Antibody Fv variants against a betaproteobacterial S-adenosylhomocysteine hydrolase

The target is S-adenosylhomocysteine hydrolase from Betaproteobacteria: MNITSRIKRSVARSKGAVFRPKDFESFGSDASVKRALRELVDTGGLVRLGVGVYAKAKPSVLSGKPIPISPLEVLGPQALQKLGVELRESRQTHDYNTGRSTQVPTGIVVNVGRRRITRRIGFNGKFLQYEHA

The starting Fv, numbered sequentially along each chain: VH: QVQLVQSGAEVKKPGASVKVSCKASGYTFKDHNIHWVRQAPGQGLEWMGYIQPNNGKTNYHQNFKDRVTMTRDTSISTAYMELSRLRSDDTAVYYCARLDDSPDMKAALDPWGQGTTVTVSS VL: DIVMSQSPSSLSASVGDRVTITCKSSQSLYDSFYFKNFLAWYQQKPGKSPKLLIYWASDRESGVPDRFSGSGSGTDFTLTISSLQPEDFATYYCQQLGPHSTFGQGTKLEIK

The two are predicted to dock like this:
Amino acid sequence: MNITSRIKRSVARSKGAVFRPKDFESFGSDASVKRALRELVDTGGLVRLGVGVYAKAKPSVLSGKPIPISPLEVLGPQALQKLGVELRESRQTHDYNTGRSTQVPTGIVVNVGRRRITRRIGFNGKFLQYEHA
Amino acid sequence: QVQLVQSGAEVKKPGASVKVSCKASGYTFKDHNIHWVRQAPGQGLEWMGYIQPNNGKTNYHQNFKDRVTMTRDTSISTAYMELSRLRSDDTAVYYCARLDDSPDMKAALDPWGQGTTVTVSS
Amino acid sequence: DIVMSQSPSSLSASVGDRVTITCKSSQSLYDSFYFKNFLAWYQQKPGKSPKLLIYWASDRESGVPDRFSGSGSGTDFTLTISSLQPEDFATYYCQQLGPHSTFGQGTKLEIK
């Protein structure tokens, strides 16, 4: 079984939806893993969320094009945790939970504490917005 | 300005085929699906299917899948709809329309072509 | 196919009236990935192509007068014209934009 097929099978069996090349380092060289991930993007099995960050894909019900299997609100925290970023409650969520605001929080803002992260994680022009402690 | 311009009116006999063109301008043709919708005289809108211009994949309504072929030529930003084995009840205005799936993604067709009248009579 | 039941099929109204057109789908049009309903409203005048009025059930297209509004969610949707103008004489269609799209049968609006 070639490396692309092995990675595809591993992706299908995974409970998580976000992947990095490092997740498949036992399957082959860094170059061959990255090539296989690119092949899976080209065939619609994965979508790319950012540099070295991939997600499970599904066909869009609107256009038929590959889209992430879950919204960025779900995948963003997963992606950041895979990158080693500890997540904290956003200010918007905190203010809502404590009664300082009645505005329901959006899910695209992620509190990354004091971590300095500028990585663009997103899809189709929508990106995570980072909030710092 | 985003625009879809269709080929001119056609008169056909039963059993013939018709191929309608839809030329796009003002946007990146490959990025947006092209839908085909027809309207018989005095009737409502009937969805026929779409094509993904980037890869040529199609999705046809079951009523047309046996007789319709949708294609495109990305070099001239043009989509085509061919309907074969024409019958008198295929007489209609045929529209192309763009699905806007830009970053803000709309669940809507905009713009529409001007329509192409196809008349099928013996 | 998702069936789109539009009502009324026709109506007559006077300038200045509030007009309501309804559209009911056989399945929910709400999508949890987009957090939106796959429903659009179009206006078509005789001899012309349809014109987009409303997308995502409630979002007004640029250049559409604010007397046009869309509402509803799931299976029940409404187009409202708050104060009818003479240029609003047309046929109106709803559309669901799933993988196999369908239109409502249309509502012909005549001005008294």

All the structures and outcomes here are computed predictions, and none has been measured at the bench.

The first mutant, heavy D101->L in CDR-H3, ranks far worse than the starting design, which remains the template, the best design so far. The aspartate forms a salt bridge with target K65, and with leucine the antibody can no longer be placed reliably. Leucine is similar in shape but uncharged, so the likely cost is leaving the lysine without its partner.

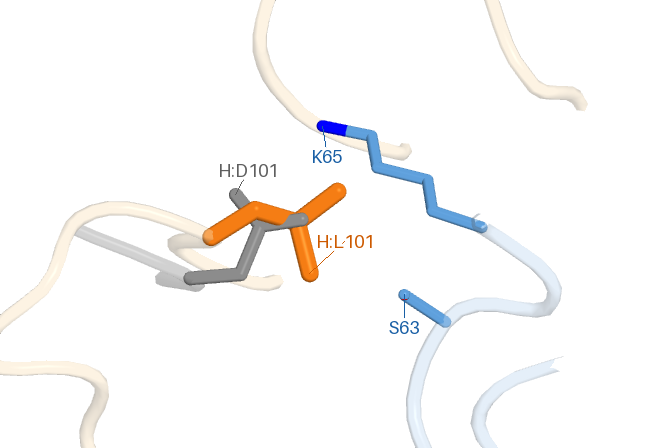
Heavy D101->L is overlaid on the template's pose by target S63 and K65, with the old side chain gray, the new one orange and target residues blue. Dashes in these pictures mark polar contacts in a single prediction; the discussion ignores those that don't recur across predictions.

Pairing heavy N33->Y with light Y34->N makes the modelled interface deteriorate sharply. In the template, heavy N33 in CDR-H1 hydrogen bonds to the backbone of target S63, and light Y34 in CDR-L1 to target S60. The mutant has no dependable pose. Both new side chains can form hydrogen bonds, but one may be too bulky and the other too short.

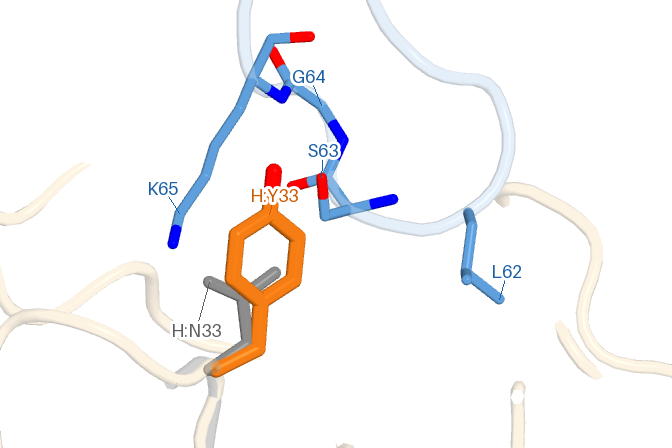
Heavy N33->Y is superposed on the template's pose beside target L62 through K65.

A triple swap, heavy D31->W, Y50->L and K106->I, scores far below the template. Heavy D31 makes a backbone hydrogen bond to target K65, heavy Y50 grazes target S63 and G64, and heavy K106 just reaches target L62. Hydrophobic replacements leave the docking uncertain, perhaps because much of this patch is polar, though no single swap can be blamed.

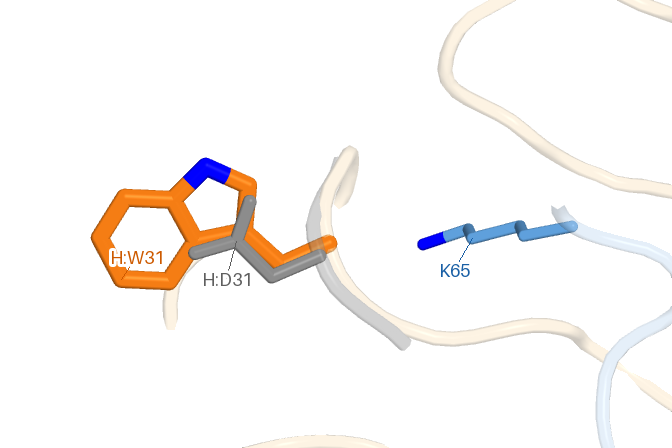
Heavy D31->W is shown with target K65.

With light F33->Y in CDR-L1, the modelled interface improves. The phenylalanine lies against target I67, P68, S70 and P71. Tyrosine keeps that footprint, reaches target K58 and hydrogen bonds to the backbone of target P68, while elsewhere heavy P103 settles against target G125. The hydroxyl plausibly adds a polar contact at no cost to ring packing. This mutant becomes the template.

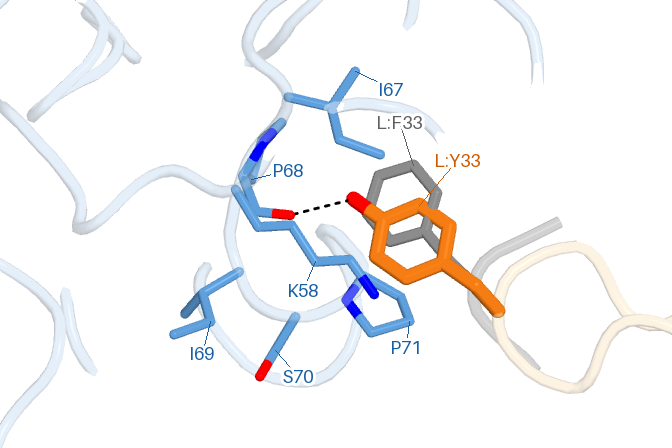
Light F33->Y is shown among target K58 and I67 through P71.

Heavy L99->T with heavy A107->V is predicted to destabilize the complex severely. Both CDR-H3 residues rest against target L62, and heavy L99 also meets target S63. The mutant cannot be positioned with confidence. Threonine offers less hydrophobic surface and valine needs more room, so either could spoil a close fit.

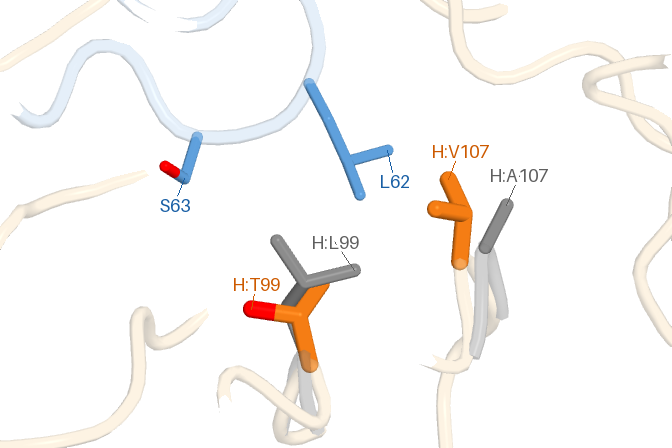
Heavy L99->T and A107->V are laid onto the template's pose near target L62 and S63.

Combining heavy S102->D with heavy A107->R is expected to hurt badly. The serine only brushes target N124, whereas the alanine sits against target L62. A long, charged arginine seems a poor neighbour for that leucine, but there is no trustworthy pose to check, and the aspartate may contribute.

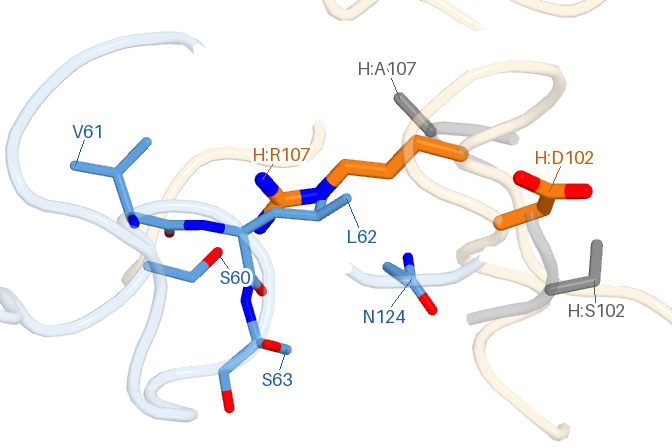
Heavy A107->R and S102->D appear on the template's pose with target S60 through S63 and N124.

The mutant carrying heavy Y50->N, heavy L99->N and light Y34->K ranks far worse. In this template, heavy Y50 in CDR-H2 leans on target S63 and hydrogen bonds to its backbone, heavy L99 covers target L62 and S63, and light Y34 skims target S60 and I67. No convincing arrangement emerges after the swaps, presumably because polar side chains cannot replace the packing surface of the rings and leucine.

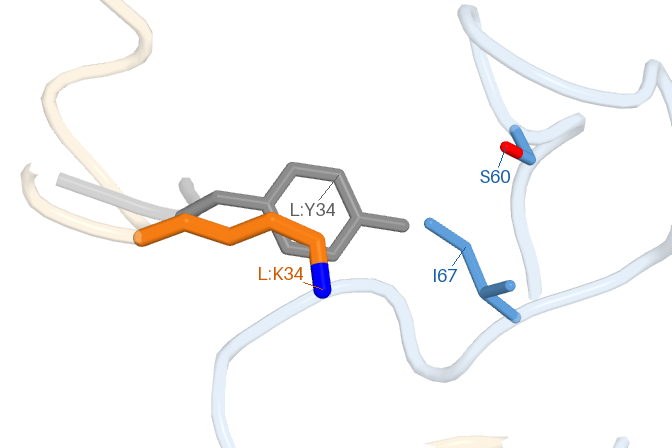
Light Y34->K is overlaid on the template's pose near target S60 and I67.

Heavy N33->L together with heavy P103->D scores far below the template. Leucine's side chain cannot reproduce the asparagine's hydrogen bond to the target S63 backbone, and aspartate puts a charge where proline meets target G125. Either might explain why the model finds no settled placement.

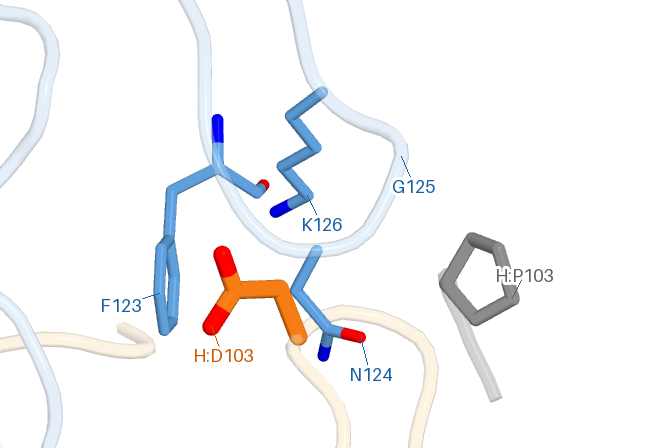
Heavy P103->D is set on the template's pose beside target F123 through K126.

For heavy N33->Q plus light Y34->W, the modelled interface deteriorates greatly. Glutamine keeps the amide, but its extra methylene may overshoot the target S63 backbone. Tryptophan adds bulk where tyrosine lightly contacts target S60 and I67. The pose is again unreliable. Every mutant that alters heavy N33 fares badly, although each carries another swap.

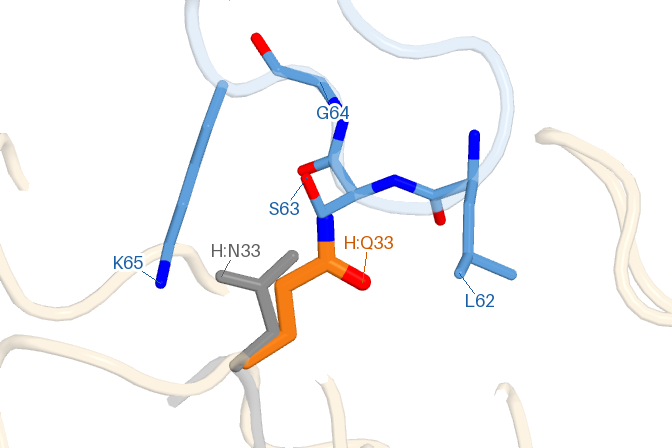
Heavy N33->Q is superposed on the template's pose by target L62 through K65.

Heavy H32->D, heavy P103->G and light F35->R together rank better. Heavy D32, like the histidine, only grazes target K65, and the glycine trades proline's contact with target G125 for a slight one with target N124. Light R35 just reaches target P71 and E73, where phenylalanine has no steady partner. Elsewhere, heavy Q52 gains a hydrogen bond to the target S63 backbone and light D31 and Y34 close against target V61, while light Y33 loses its bond to target P68. Complementary charges near target K65 and E73 may help, but the credit belongs to the set, which is carried forward as the template.

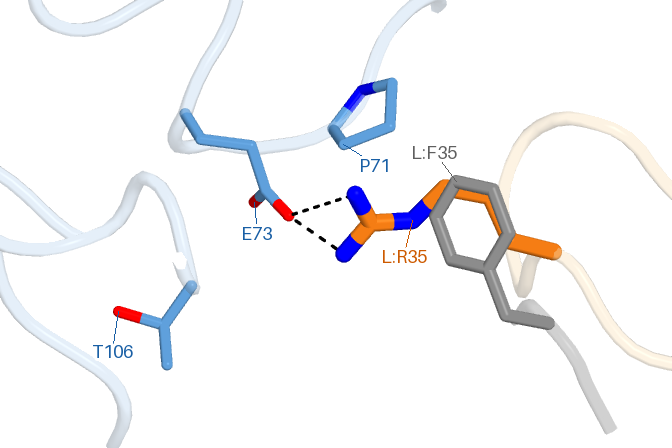
Light F35->R is shown with target P71, E73 and T106.

Reverting heavy G103->P alone is expected to hurt. Proline makes fuller contact than glycine, lying against target N124 and G125, and light Y33 regains its bond to the target P68 backbone. However, heavy Q52 loses its bond to target S63, and light D31 and Y34 lose their packing with target V61. A stiffer CDR-H3 may shift how the Fv sits, so that a local gain costs more elsewhere. The template keeps glycine.

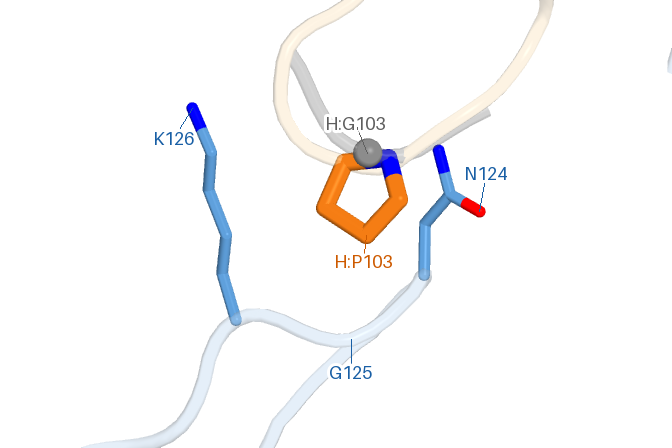
Heavy G103->P is drawn next to target N124, G125 and K126.

Heavy N54->D in CDR-H2 scores about level with the template and is not kept. Either side chain makes only glancing contact with target K65. An acid near a lysine looks attractive, but this one is probably too peripheral to matter.

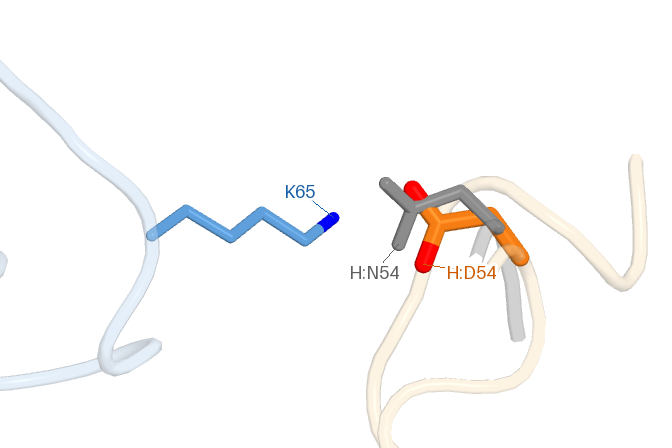
Heavy N54->D is shown beside target K65.

Heavy K30->Y, light G98->Y and light P99->Q are jointly predicted to destabilize the complex greatly. Heavy Y30 gives up a faint contact with target K65. In CDR-L3, light Y98 now presses against target V61, but light Q99 loses the proline's contact with that valine. Heavy N33's packing and heavy Q52's hydrogen bond at target S63 disappear, as does light D31's packing with target V61. New backbone hydrogen bonds, from heavy D101 to target N124 and light Y33 to target P68, apparently cannot offset the looser hold on this loop.

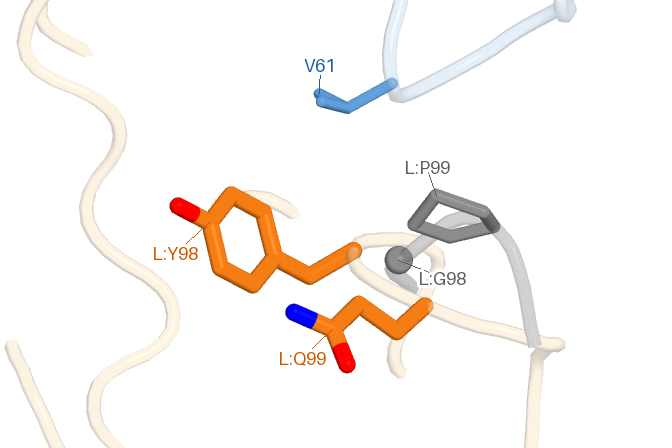
Light G98->Y and P99->Q are drawn with target V61.

Heavy A107->M with light Y33->D ranks far worse. Methionine is much larger than the alanine beside target L62, and aspartate removes the ring spanning target K58, I67, P68, S70 and P71. Crowding, lost packing or both could account for the absence of a credible pose.

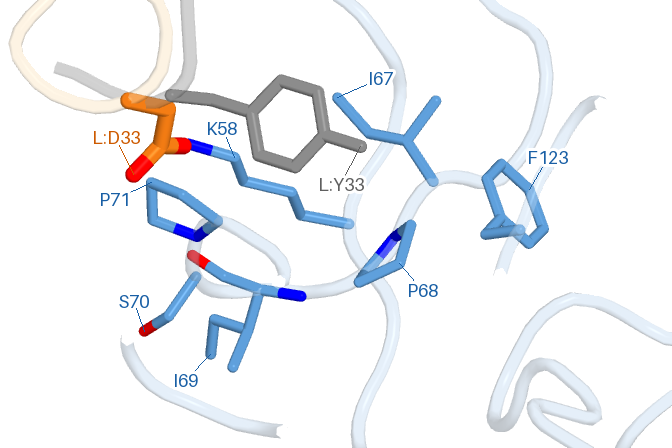
Light Y33->D is laid onto the template's pose among target K58, I67 through P71 and F123.

Heavy G103->P combined with light F38->L scores above the template and replaces it. Proline again lies against target N124 and G125, and the CDR-L1 leucine contacts target V61 and L62 just as phenylalanine does. Since the proline alone ranks worse, the gain traces to light L38, at least alongside proline. The contacts do not show why, though a smaller aliphatic side chain may fit these branched residues more comfortably.

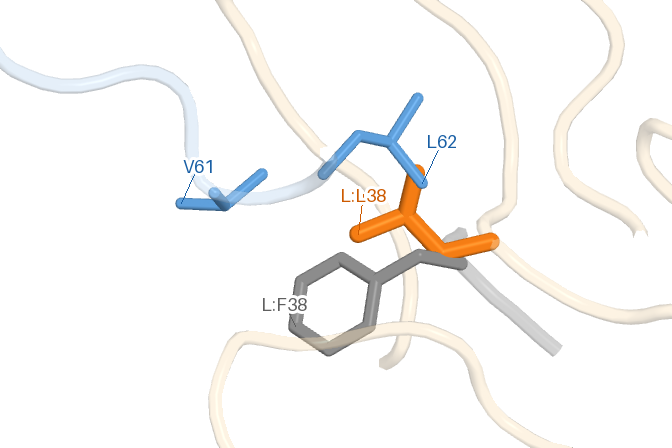
Light F38->L is shown against target V61 and L62.

This last mutant is the best overall and ranks far better than the start, with a confidently modelled interface. It carries heavy H32->D and light F33->Y, F35->R and F38->L, with heavy P103 restored.

Its sequence is: VH: QVQLVQSGAEVKKPGASVKVSCKASGYTFKDDNIHWVRQAPGQGLEWMGYIQPNNGKTNYHQNFKDRVTMTRDTSISTAYMELSRLRSDDTAVYYCARLDDSPDMKAALDPWGQGTTVTVSS VL: DIVMSQSPSSLSASVGDRVTITCKSSQSLYDSYYRKNLLAWYQQKPGKSPKLLIYWASDRESGVPDRFSGSGSGTDFTLTISSLQPEDFATYYCQQLGPHSTFGQGTKLEIK

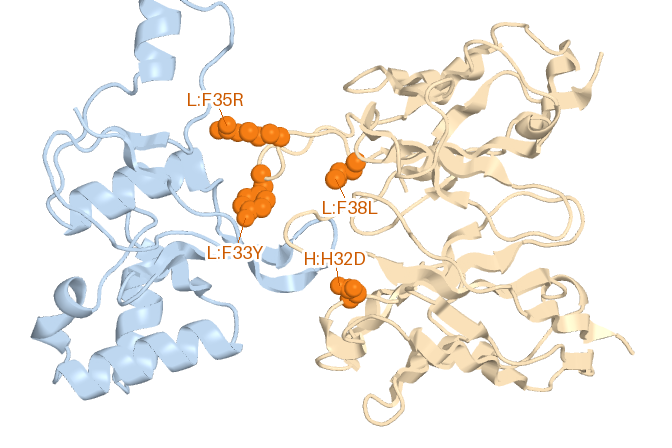
The whole final complex shows the target in pale blue and the Fv in pale orange, with side chains that differ from the start as orange spheres.

The predictions favor a binder that surrounds the target stretch from S60 to K65. Target V61 and L62 call for close, largely hydrophobic packing, supplied by heavy L99, M105 and A107 and light Y34, L38, W56 and P99, with light D31 alongside. Leucine is preferred to phenylalanine at light 38 in the background tried. The polar groups call for well-placed partners: heavy N33 and Y50 for the target S63 backbone, light Y34 for target S60, and, for target K65, an acid at heavy 101 plus a backbone hydrogen bond from heavy D31. On the flanks, the models favor tyrosine at light 33 across target K58 and I67 to P71. Heavy P103 meets target N124 and G125, although glycine ranks better there when light 38 is phenylalanine.

The predictions argue against giving up the heavy D101 salt bridge. Less directly, since those swaps come in combinations, they also disfavor replacing heavy N33 or Y50, enlarging heavy A107, making heavy L99 polar, removing the rings at light 33 and 34, or remodelling light G98 and P99. New contacts at the rim are not expected to pay if they loosen the hold on target V61 through S63.